# Reading an antibody interface with a DUF1428 protein, swap by swap

The starting design is an antibody Fv modelled against a bacterial DUF1428 domain-containing protein. Its heavy chain lies along a target loop, while its light chain rests against a neighbouring helix and strand. Every structure and binding effect described here is computed, and none has been measured.

Target sequence: MATYVDGFLTPVPKKNVEKYREIAAAAGKIWMKHGALEFVECMADDVKKGKWTSFPQAVQQKAGETVFFSYIVYKSRAHRDRVLAKVMADPYMVAHEGDPMPFDGKRMMWGGFAPILKLTAKKSKKATKAKKKK

Starting design: VH: QVQLVQSGAEVKKPGASVKVSCKASGYNFTNFYIHWVRQAPGQGLEWMGYIKAKDGETKYHQNFKDRVTMTRDTSISTAYMELSRLRSDDTAVYYCARERRAFEFTFGLFYWGQGTTVTVSS VL: DIVMSQSPSSLSASVGDRVTITCKSSQSLDHRSNGAQGLAWYQQKPGKSPKLLIYWARMRTSGVPDRFSGSGSGTDFTLTISSLQPEDFATYYCQQLLESFTFGQGTKLEIK

In silico complex, binder last:
């Protein structure tokens, strides 16, 4: 139940979204290989610029770009630290370190978040089983 | 595998210059900076500066700024550090090193050359 | 320049002891973009190149034993060896990673 999350905001040129997805998919497989619970990339769909702040403003989004909200879920803070260490030592990650990215890394932000409240929609196996009996 | 292989030991007289080479292999040389760090006998590590392999831009520690020149040759994946107007207190082991990083955020100097001993004596 | 001050400059300890080495910086090492601590710890054995042990103040590199841990933020940092082993005889350095990449003066650890 106690989990830990790394969160990311990344401005990506729209012309580079396919390349971003390929790189993210390859990296995501390495995180999952080393024990991450989830690795999710979300592209902006209903995200608007605000008067004082917004996701576009946070990453200094330029014309022709979109924003990705991404996260990685782990079992705990300690688990996240162990997973990250193994990912950074993985031969795939070492071989691709320094490869040019399809986005401006200086405008990417990320950090670790500890959940202080988690509510999950409940799916009862009894309710699912009763529904099927009908 | 990443390797940094340095040129051999040098003996110099005060007032001379020395040029140490650092040949890199096992990665795309232009993607990273090469740092230079020295260590006088019995003393601590002293950061001298770095060179960006891609464009040759440098940053020098102020203690070396007027005497050090860092260059590179991307065609042979080699970085160079030249220290001029040598003094006896420049006697040290000189290391090249490459950082590891995530995006813009360095981990520090993960890969090190074997070191080059420079002795400055009359 | 960001000045790095280590203490102690040397110490002797027995196998199994808990050892703590401190490093203080003249300026905050919080990275502006994400607050990561721009602080690394190195181990150096005589005649060898330094080895990166800890990055971002607390992250162990691959192959570093669990007995090594790093902590701290801002200007105050520690390296702890929870149960000293004979192979831990070495000199330890901190390094700031924000600008000019300066090292602390080192801490020589001698095992009795």
């Amino acid at each position: 139940m106690a989990t830990y999350v790394d969160g990311f905001l990344t401005p990506v040129p729209k012309k580079n979204v396919e390349k971003y997805r390929e790189i993210a998919a390859a990296a995501g497989k390495i995180w999952m290989k080393h024990g991450a619970l989830e690795f999710v990339e979300c592209m902006a769909d209903d995200v608007k610029k605000g008067k004082w702040t917004s996701f576009p403003q946070a990453v200094q989004q330029k014309a022709g770009e979109t924003v990705f909200f991404s996260y990685i879920v782990y079992k705990s803070r300690a688990h996240r630290d162990r997973v990250l260490a193994k990912v950074m030592a993985d031969p795939y990650m070492v071989a691709h370190e320094g490869d040019p990215m399809p986005f401006d890394g200086k405008r990417m932000m990320w950090g670790g978040f500890a959940p202080i409240l988690k509510l999950t929609a409940k799916k009862s196996k009894k309710a699912t089983k009763a529904k099927k009996k009908k | 595998q990443v390797q940094l292989v340095q040129s051999g030991a040098e003996v110099k007289k005060p007032g001379a210059s020395v040029k140490v080479s650092c040949k890199a292999s096992g990665y795309n040389f232009t993607n990273f900076y090469i740092h230079w760090v020295r260590q006088a006998p019995g003393q601590g590590l002293e950061w001298m500066g770095y060179i960006k392999a891609k464009d040759g831009e440098t940053k020098y520690h102020q203690n070396f700024k007027d005497r050090v020149t860092m260059t590179r040759d991307t065609s042979i994946s080699t970085a160079y550090m030249e220290l001029s107007r040598l003094r006896s207190d420049d006697t040290a082991v000189y290391y090249c090193a490459r950082e590891r990083r995530a995006f813009e955020f360095t981990f520090g100097l993960f890969y090190w050359g074997q070191g080059t001993t420079v002795t400055v004596s009359s | 320049d960001i000045v790095m001050s280590q203490s102690p400059s040397s110490l002797s300890a027995s196998v199994g002891d808990r050892v703590t080495i401190t490093c203080k910086s003249s300026q905050s090492l919080d990275h502006r973009s994400n607050g990561a601590q721009g602080l690394a710890w190195y181990q150096q054995k005589p005649g060898k190149s330094p080895k990166l042990l800890i990055y971002w103040a607390r992250m162990r590199t691959s192959g570093v034993p669990d007995r090594f841990s790093g902590s701290g933020s801002g200007t105050d940092f520690t390296l702890t060896i929870s149960s000293l082993q004979p192979e831990d005889f070495a000199t330890y350095y901190c390094q700031q990673l924000l600008e000019s990449f300066t090292f602390g003066q080192g801490t020589k650890l001698e095992i009795k």

Numbering runs sequentially along each chain, without an antibody numbering scheme. Binder residues are marked heavy or light, and all others belong to the target.

Heavy R98 and heavy R100 in CDR-H3 form salt bridges with target E97, and phenylalanines further along that loop meet hydrophobic residues, including target M88, M108 and W110. Each step below makes swaps in the parent, the best design so far, and is judged against it.

## The E97 loop and the M88 helix

Step 1 is heavy F32H + light S62P. Heavy F32, in CDR-H1, lies against target E97 and G98, while light S62, in CDR-L2, grazes A89. The pair is predicted to be beneficial and becomes the parent. The histidine hydrogen-bonds to the E97 backbone, and the proline settles against M88 and A89. Nearby, heavy N31 trades its hydrogen bond to G98 for one to D99, and light Y55 meets M88. Either the new polar contact or the snugger helix packing could explain the gain.

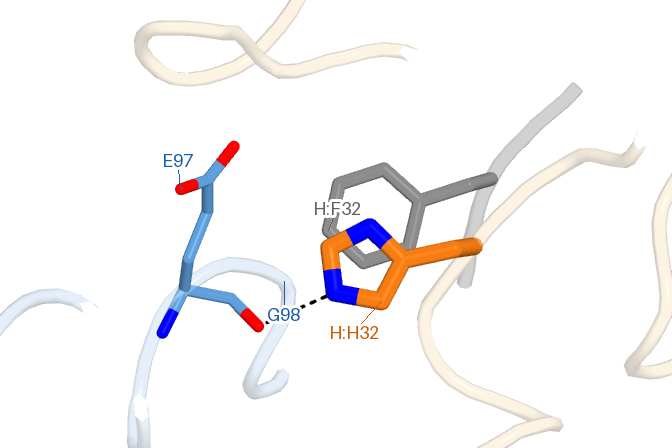
Heavy F32H beside target E97 and G98, with the old side chain gray, the new one orange and target residues blue. Dashes in these pictures mark polar contacts in a single prediction; the description keeps to bonds found in a majority of the models.

Step 2 tries heavy R98Y + heavy E104N. The arginine pairs with target E97, and the glutamate rests on G105 and K106. This is predicted to be strongly deleterious. No reliable pose emerges, so the new contacts are unknown. Losing a positive charge beside E97 is a plausible cause, though either swap could contribute.

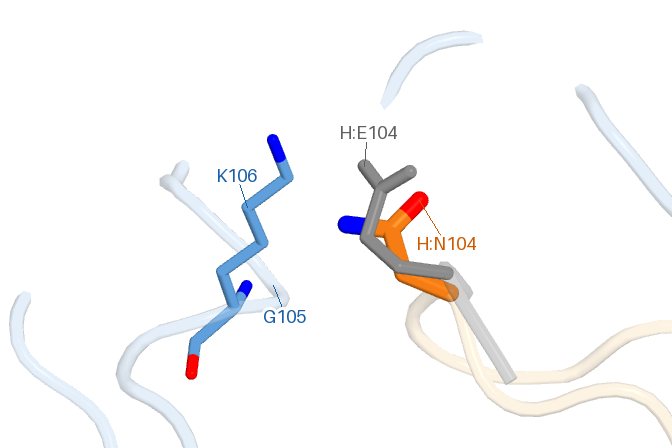
Heavy E104N with target G105 and K106.

In step 3, heavy R100Q + heavy E104N, the same glutamate changes along with an arginine that salt-bridges target E97, hydrogen-bonds to the M88 backbone and leans on both residues. Again the prediction is strongly deleterious, and the binder cannot be placed with confidence. Steps 2 and 3 each remove a partner for E97, but their shared swap could also be responsible.

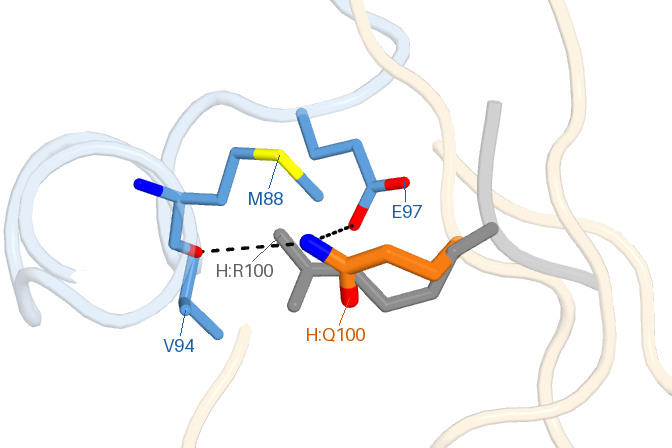
Heavy R100Q with target M88, V94 and E97.

Step 4 combines heavy H32N + light Y55T. The histidine bonds to the backbone of target E97, and the tyrosine, a framework residue, sits against M88. The combination is predicted to be deleterious. Asparagine only brushes E97, threonine makes no lasting contact, and light P62 slips off M88. The smaller side chains probably fall short of their partners.

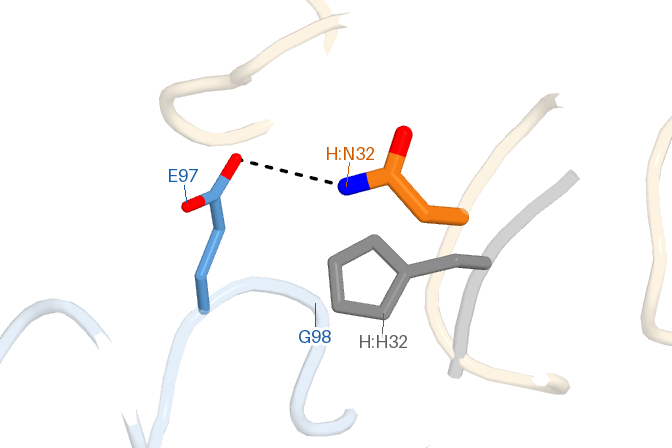
Heavy H32N near target E97 and G98.

Step 5, light Y55Q + light P62A, changes two residues that touch target M88, with the proline also covering A89. The predicted effect is deleterious. Glutamine finds no stable partner and alanine just reaches A89, which suggests that this nonpolar patch of helix benefits from being covered.

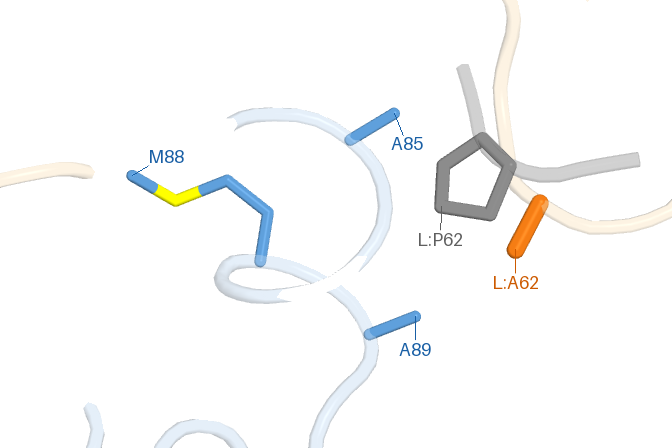
Light P62A beside target A85, M88 and A89.

Step 6 makes heavy F107L + light P62S. Both old residues contact target M88, and the proline meets A89 too. These swaps are predicted to be neutral, so the parent stays. Leucine keeps the M88 contact, while serine merely skims A89. Light R58 gains a salt bridge to D81 and light M59 meets D81 and L84, perhaps compensating. The proline seems dispensable in this setting.

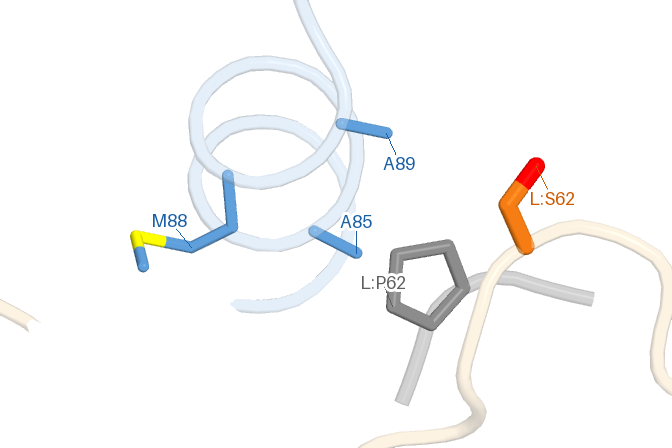
Light P62S beside target A85, M88 and A89.

## Across the strand, loop and helix

In step 7, heavy F105T + light Y55N replaces the aromatic rings lying on target W110 and M88, respectively. The result is predicted to be deleterious. Neither new residue holds a contact, light W56 loses W110, and light P62 loses M88. Small polar groups are likely poor substitutes for rings on these greasy surfaces.

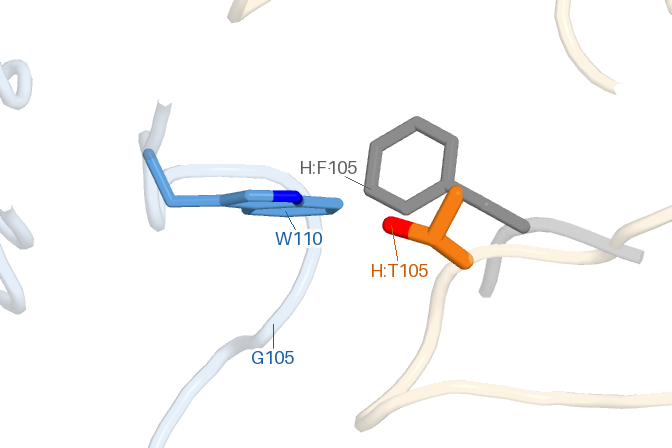
Heavy F105T with target G105 and W110.

Step 8 is heavy N31S + light Y55T. Heavy N31 rests on target G98 and hydrogen-bonds to D99 and the E97 backbone, while the tyrosine covers M88. Here the prediction is strongly deleterious. Serine retains G98 but neither hydrogen bond, and threonine again loses M88. Step 4 shares the light swap and suffers less, which hints that the hydrogen bonds of heavy N31 matter.

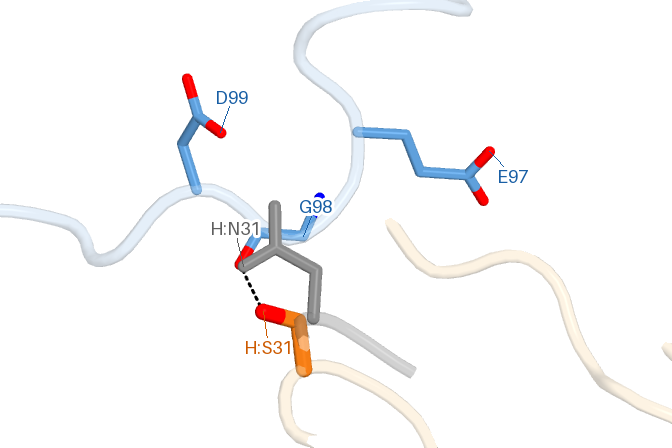
Heavy N31S along target E97, G98 and D99.

Step 9, heavy N31L + heavy R100W, changes that same hydrogen-bonding asparagine and the arginine linking target E97 to M88. It too is predicted to be strongly deleterious. Leucine still touches G98, and tryptophan touches M88 and E97, but the hydrogen bonds and salt bridge at these positions vanish. Packing alone apparently cannot replace them.

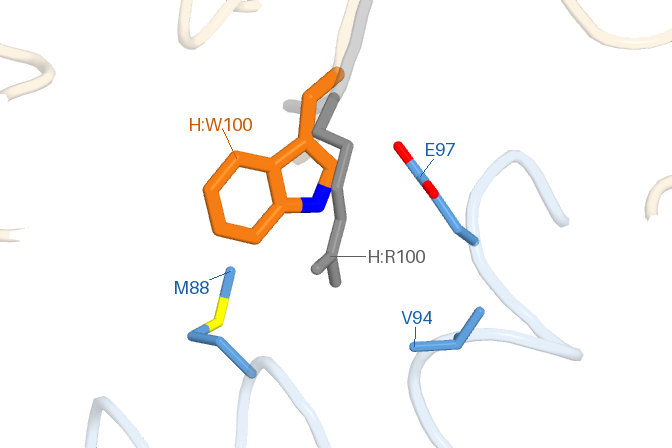
Heavy R100W with target M88, V94 and E97.

Step 10 brings heavy F103Y + heavy F105V. The first phenylalanine nestles against target M101, F103 and M108, and the second against W110. The predicted outcome is neutral, leaving the parent in place. Tyrosine shifts to target F8, M108 and W110, and valine keeps W110. Since the similarly sized threonine loses that contact in step 7, nonpolar character may matter more than a ring at heavy 105.

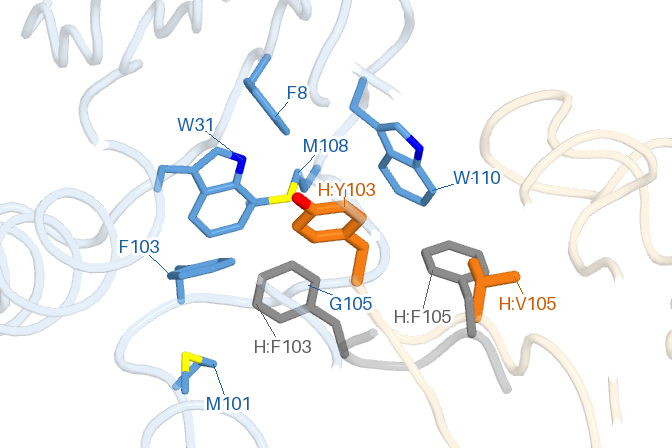
Heavy F103Y + heavy F105V among target residues including F8, M101, F103, M108 and W110.

Step 11 pairs heavy R100I + light Y55I. Both old residues touch target M88, and the arginine also salt-bridges E97. Together the swaps are predicted to be deleterious. Heavy I100 touches E97 without matching its charge, light I55 hardly reaches M88, and heavy F107 loses M88. The missing salt bridge and the rearranged helix packing may both contribute.

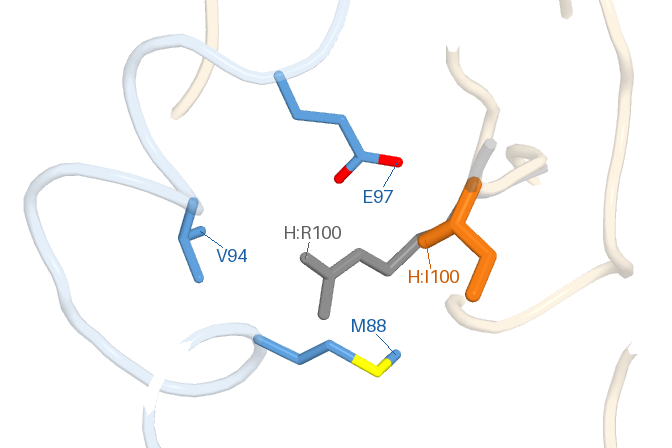
Heavy R100I with target M88, V94 and E97.

## CDR-L1 and CDR-H3 around W110 and E97

Step 12 introduces heavy E99R + light N34L. The glutamate makes only glancing contact with target E97, and the asparagine, in CDR-L1, lies on W110. The pair is predicted to be strongly deleterious. Without a trustworthy pose, contacts cannot explain why. One possibility is that another arginine unsettles an already arginine-rich CDR-H3.

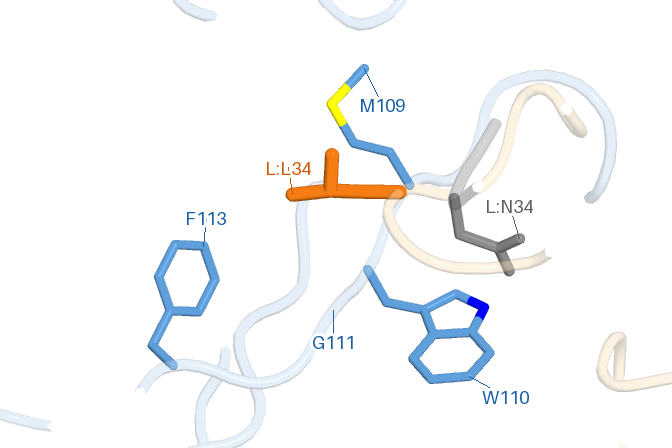
Light N34L near target M109, W110 and G111.

Step 13 is heavy R100N + light S33R. The arginine holds target E97 and M88, while the serine skims K106, M108 and M109. The prediction is strongly deleterious, with no dependable bound arrangement. Every replacement of heavy R100 has accompanied a loss, which suggests that its charge and reach matter, although it is never changed alone.

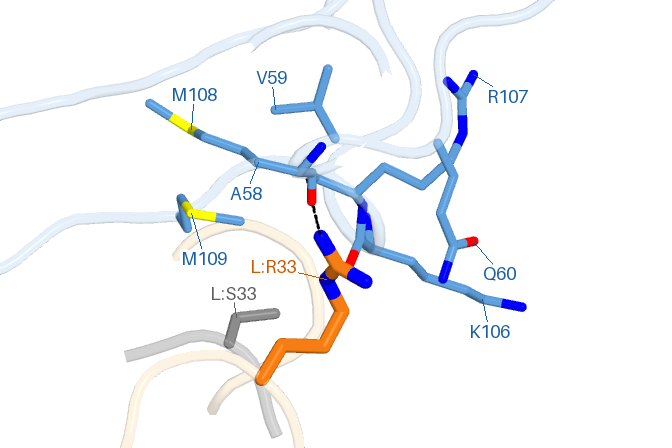
Light S33R near target residues including K106, M108 and M109.

In step 14, heavy F103V + light N34S shrinks the ring on target M101, F103 and M108 and the asparagine on W110. This is predicted to be neutral and is not carried forward. Valine meets target F103, G105 and M108, and serine stays on W110. Light S33 and light G35 gain backbone hydrogen bonds with W110, possibly offsetting the lost bulk.

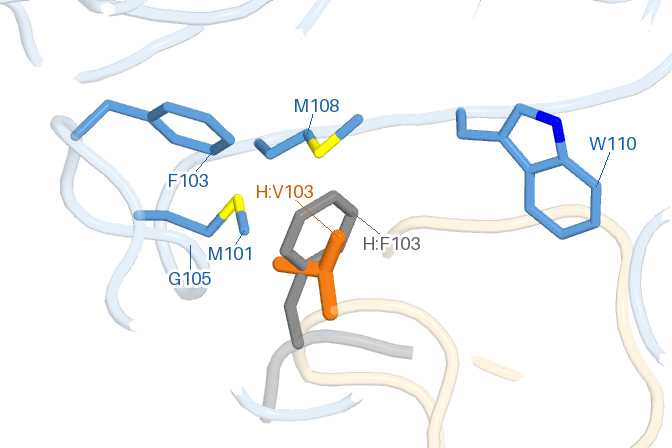
Heavy F103V among target M101, F103, G105, M108 and W110.

Step 15 makes heavy A102W + heavy F103I. The alanine has no consistent target contact, and the phenylalanine sits on target M101, F103 and M108. The pair is predicted to be strongly beneficial and becomes the parent. Tryptophan reaches target F8, W31, M88, M108 and W110, while isoleucine keeps the partners of the old ring. Light G35 and light A36 engage W110, although heavy R100, light Y55 and light P62 give up packing against M88. Filling a hydrophobic pocket with a broad indole ring is the likeliest explanation, but neither swap is tested alone.

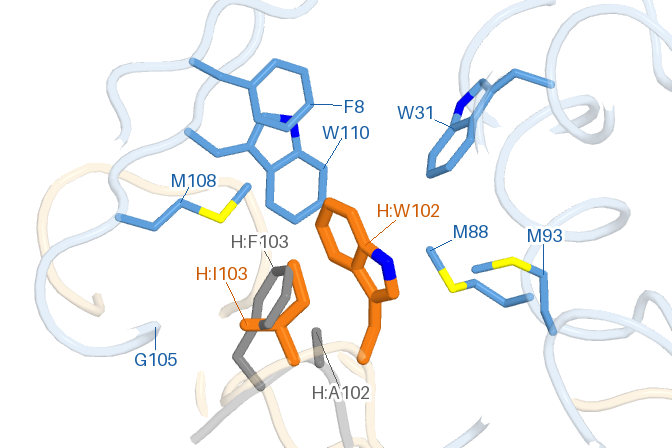
Heavy A102W + heavy F103I among target residues including F8, W31, M88, M108 and W110.

Step 16 tries heavy R101K + light Y55M. The arginine hydrogen-bonds to target E97 through its backbone, and the tyrosine now only brushes L84, A85 and M88. The swaps are predicted to be deleterious. Lysine keeps the backbone bond and methionine presses against M88, but heavy W102 loses M88, and light G35 and light A36 lose their hold on W110. The methionine may compete with heavy W102 for the same surface, though an effect of the lysine cannot be excluded.

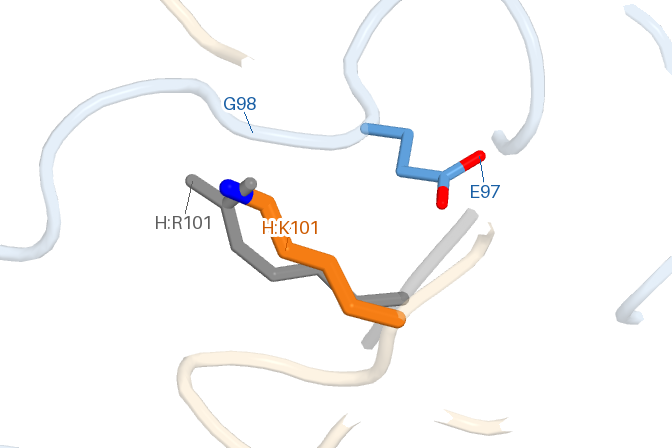
Heavy R101K beside target E97 and G98.

## The whole interface

The best design comes from step 15. It carries heavy F32H + heavy A102W + heavy F103I + light S62P, a set predicted to be strongly beneficial relative to the start, and its interface is modelled with confidence.

Final design: VH: QVQLVQSGAEVKKPGASVKVSCKASGYNFTNHYIHWVRQAPGQGLEWMGYIKAKDGETKYHQNFKDRVTMTRDTSISTAYMELSRLRSDDTAVYYCARERRWIEFTFGLFYWGQGTTVTVSS VL: DIVMSQSPSSLSASVGDRVTITCKSSQSLDHRSNGAQGLAWYQQKPGKSPKLLIYWARMRTPGVPDRFSGSGSGTDFTLTISSLQPEDFATYYCQQLLESFTFGQGTKLEIK

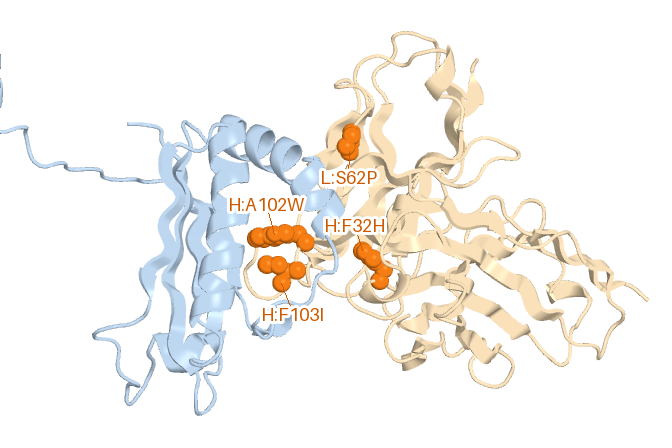
The final complex, with the target pale blue, the binder pale orange and side chains that differ from the start as orange spheres.

Along the target's acidic loop, the predictions favor polar partners: arginines at heavy 98 and 100 for E97, histidine at heavy 32 for the E97 backbone, and asparagine at heavy 31 for D99.

On the hydrophobic surface around target M88, M108 and W110, they favor tryptophan at heavy 102 with isoleucine at heavy 103. Heavy 103, 105 and 107 appear to accept several largely nonpolar shapes. Light 55 is best left as tyrosine, since every pair that replaces it fares worse, while proline at light 62 fits the helix but seems optional.

Because all swaps come in pairs, these single-position preferences are inferences. The predictions argue against removing the charges that face target E97, trading hydrogen bonds to its loop for bulk alone, and putting small polar side chains in place of the rings beside target M88 and W110.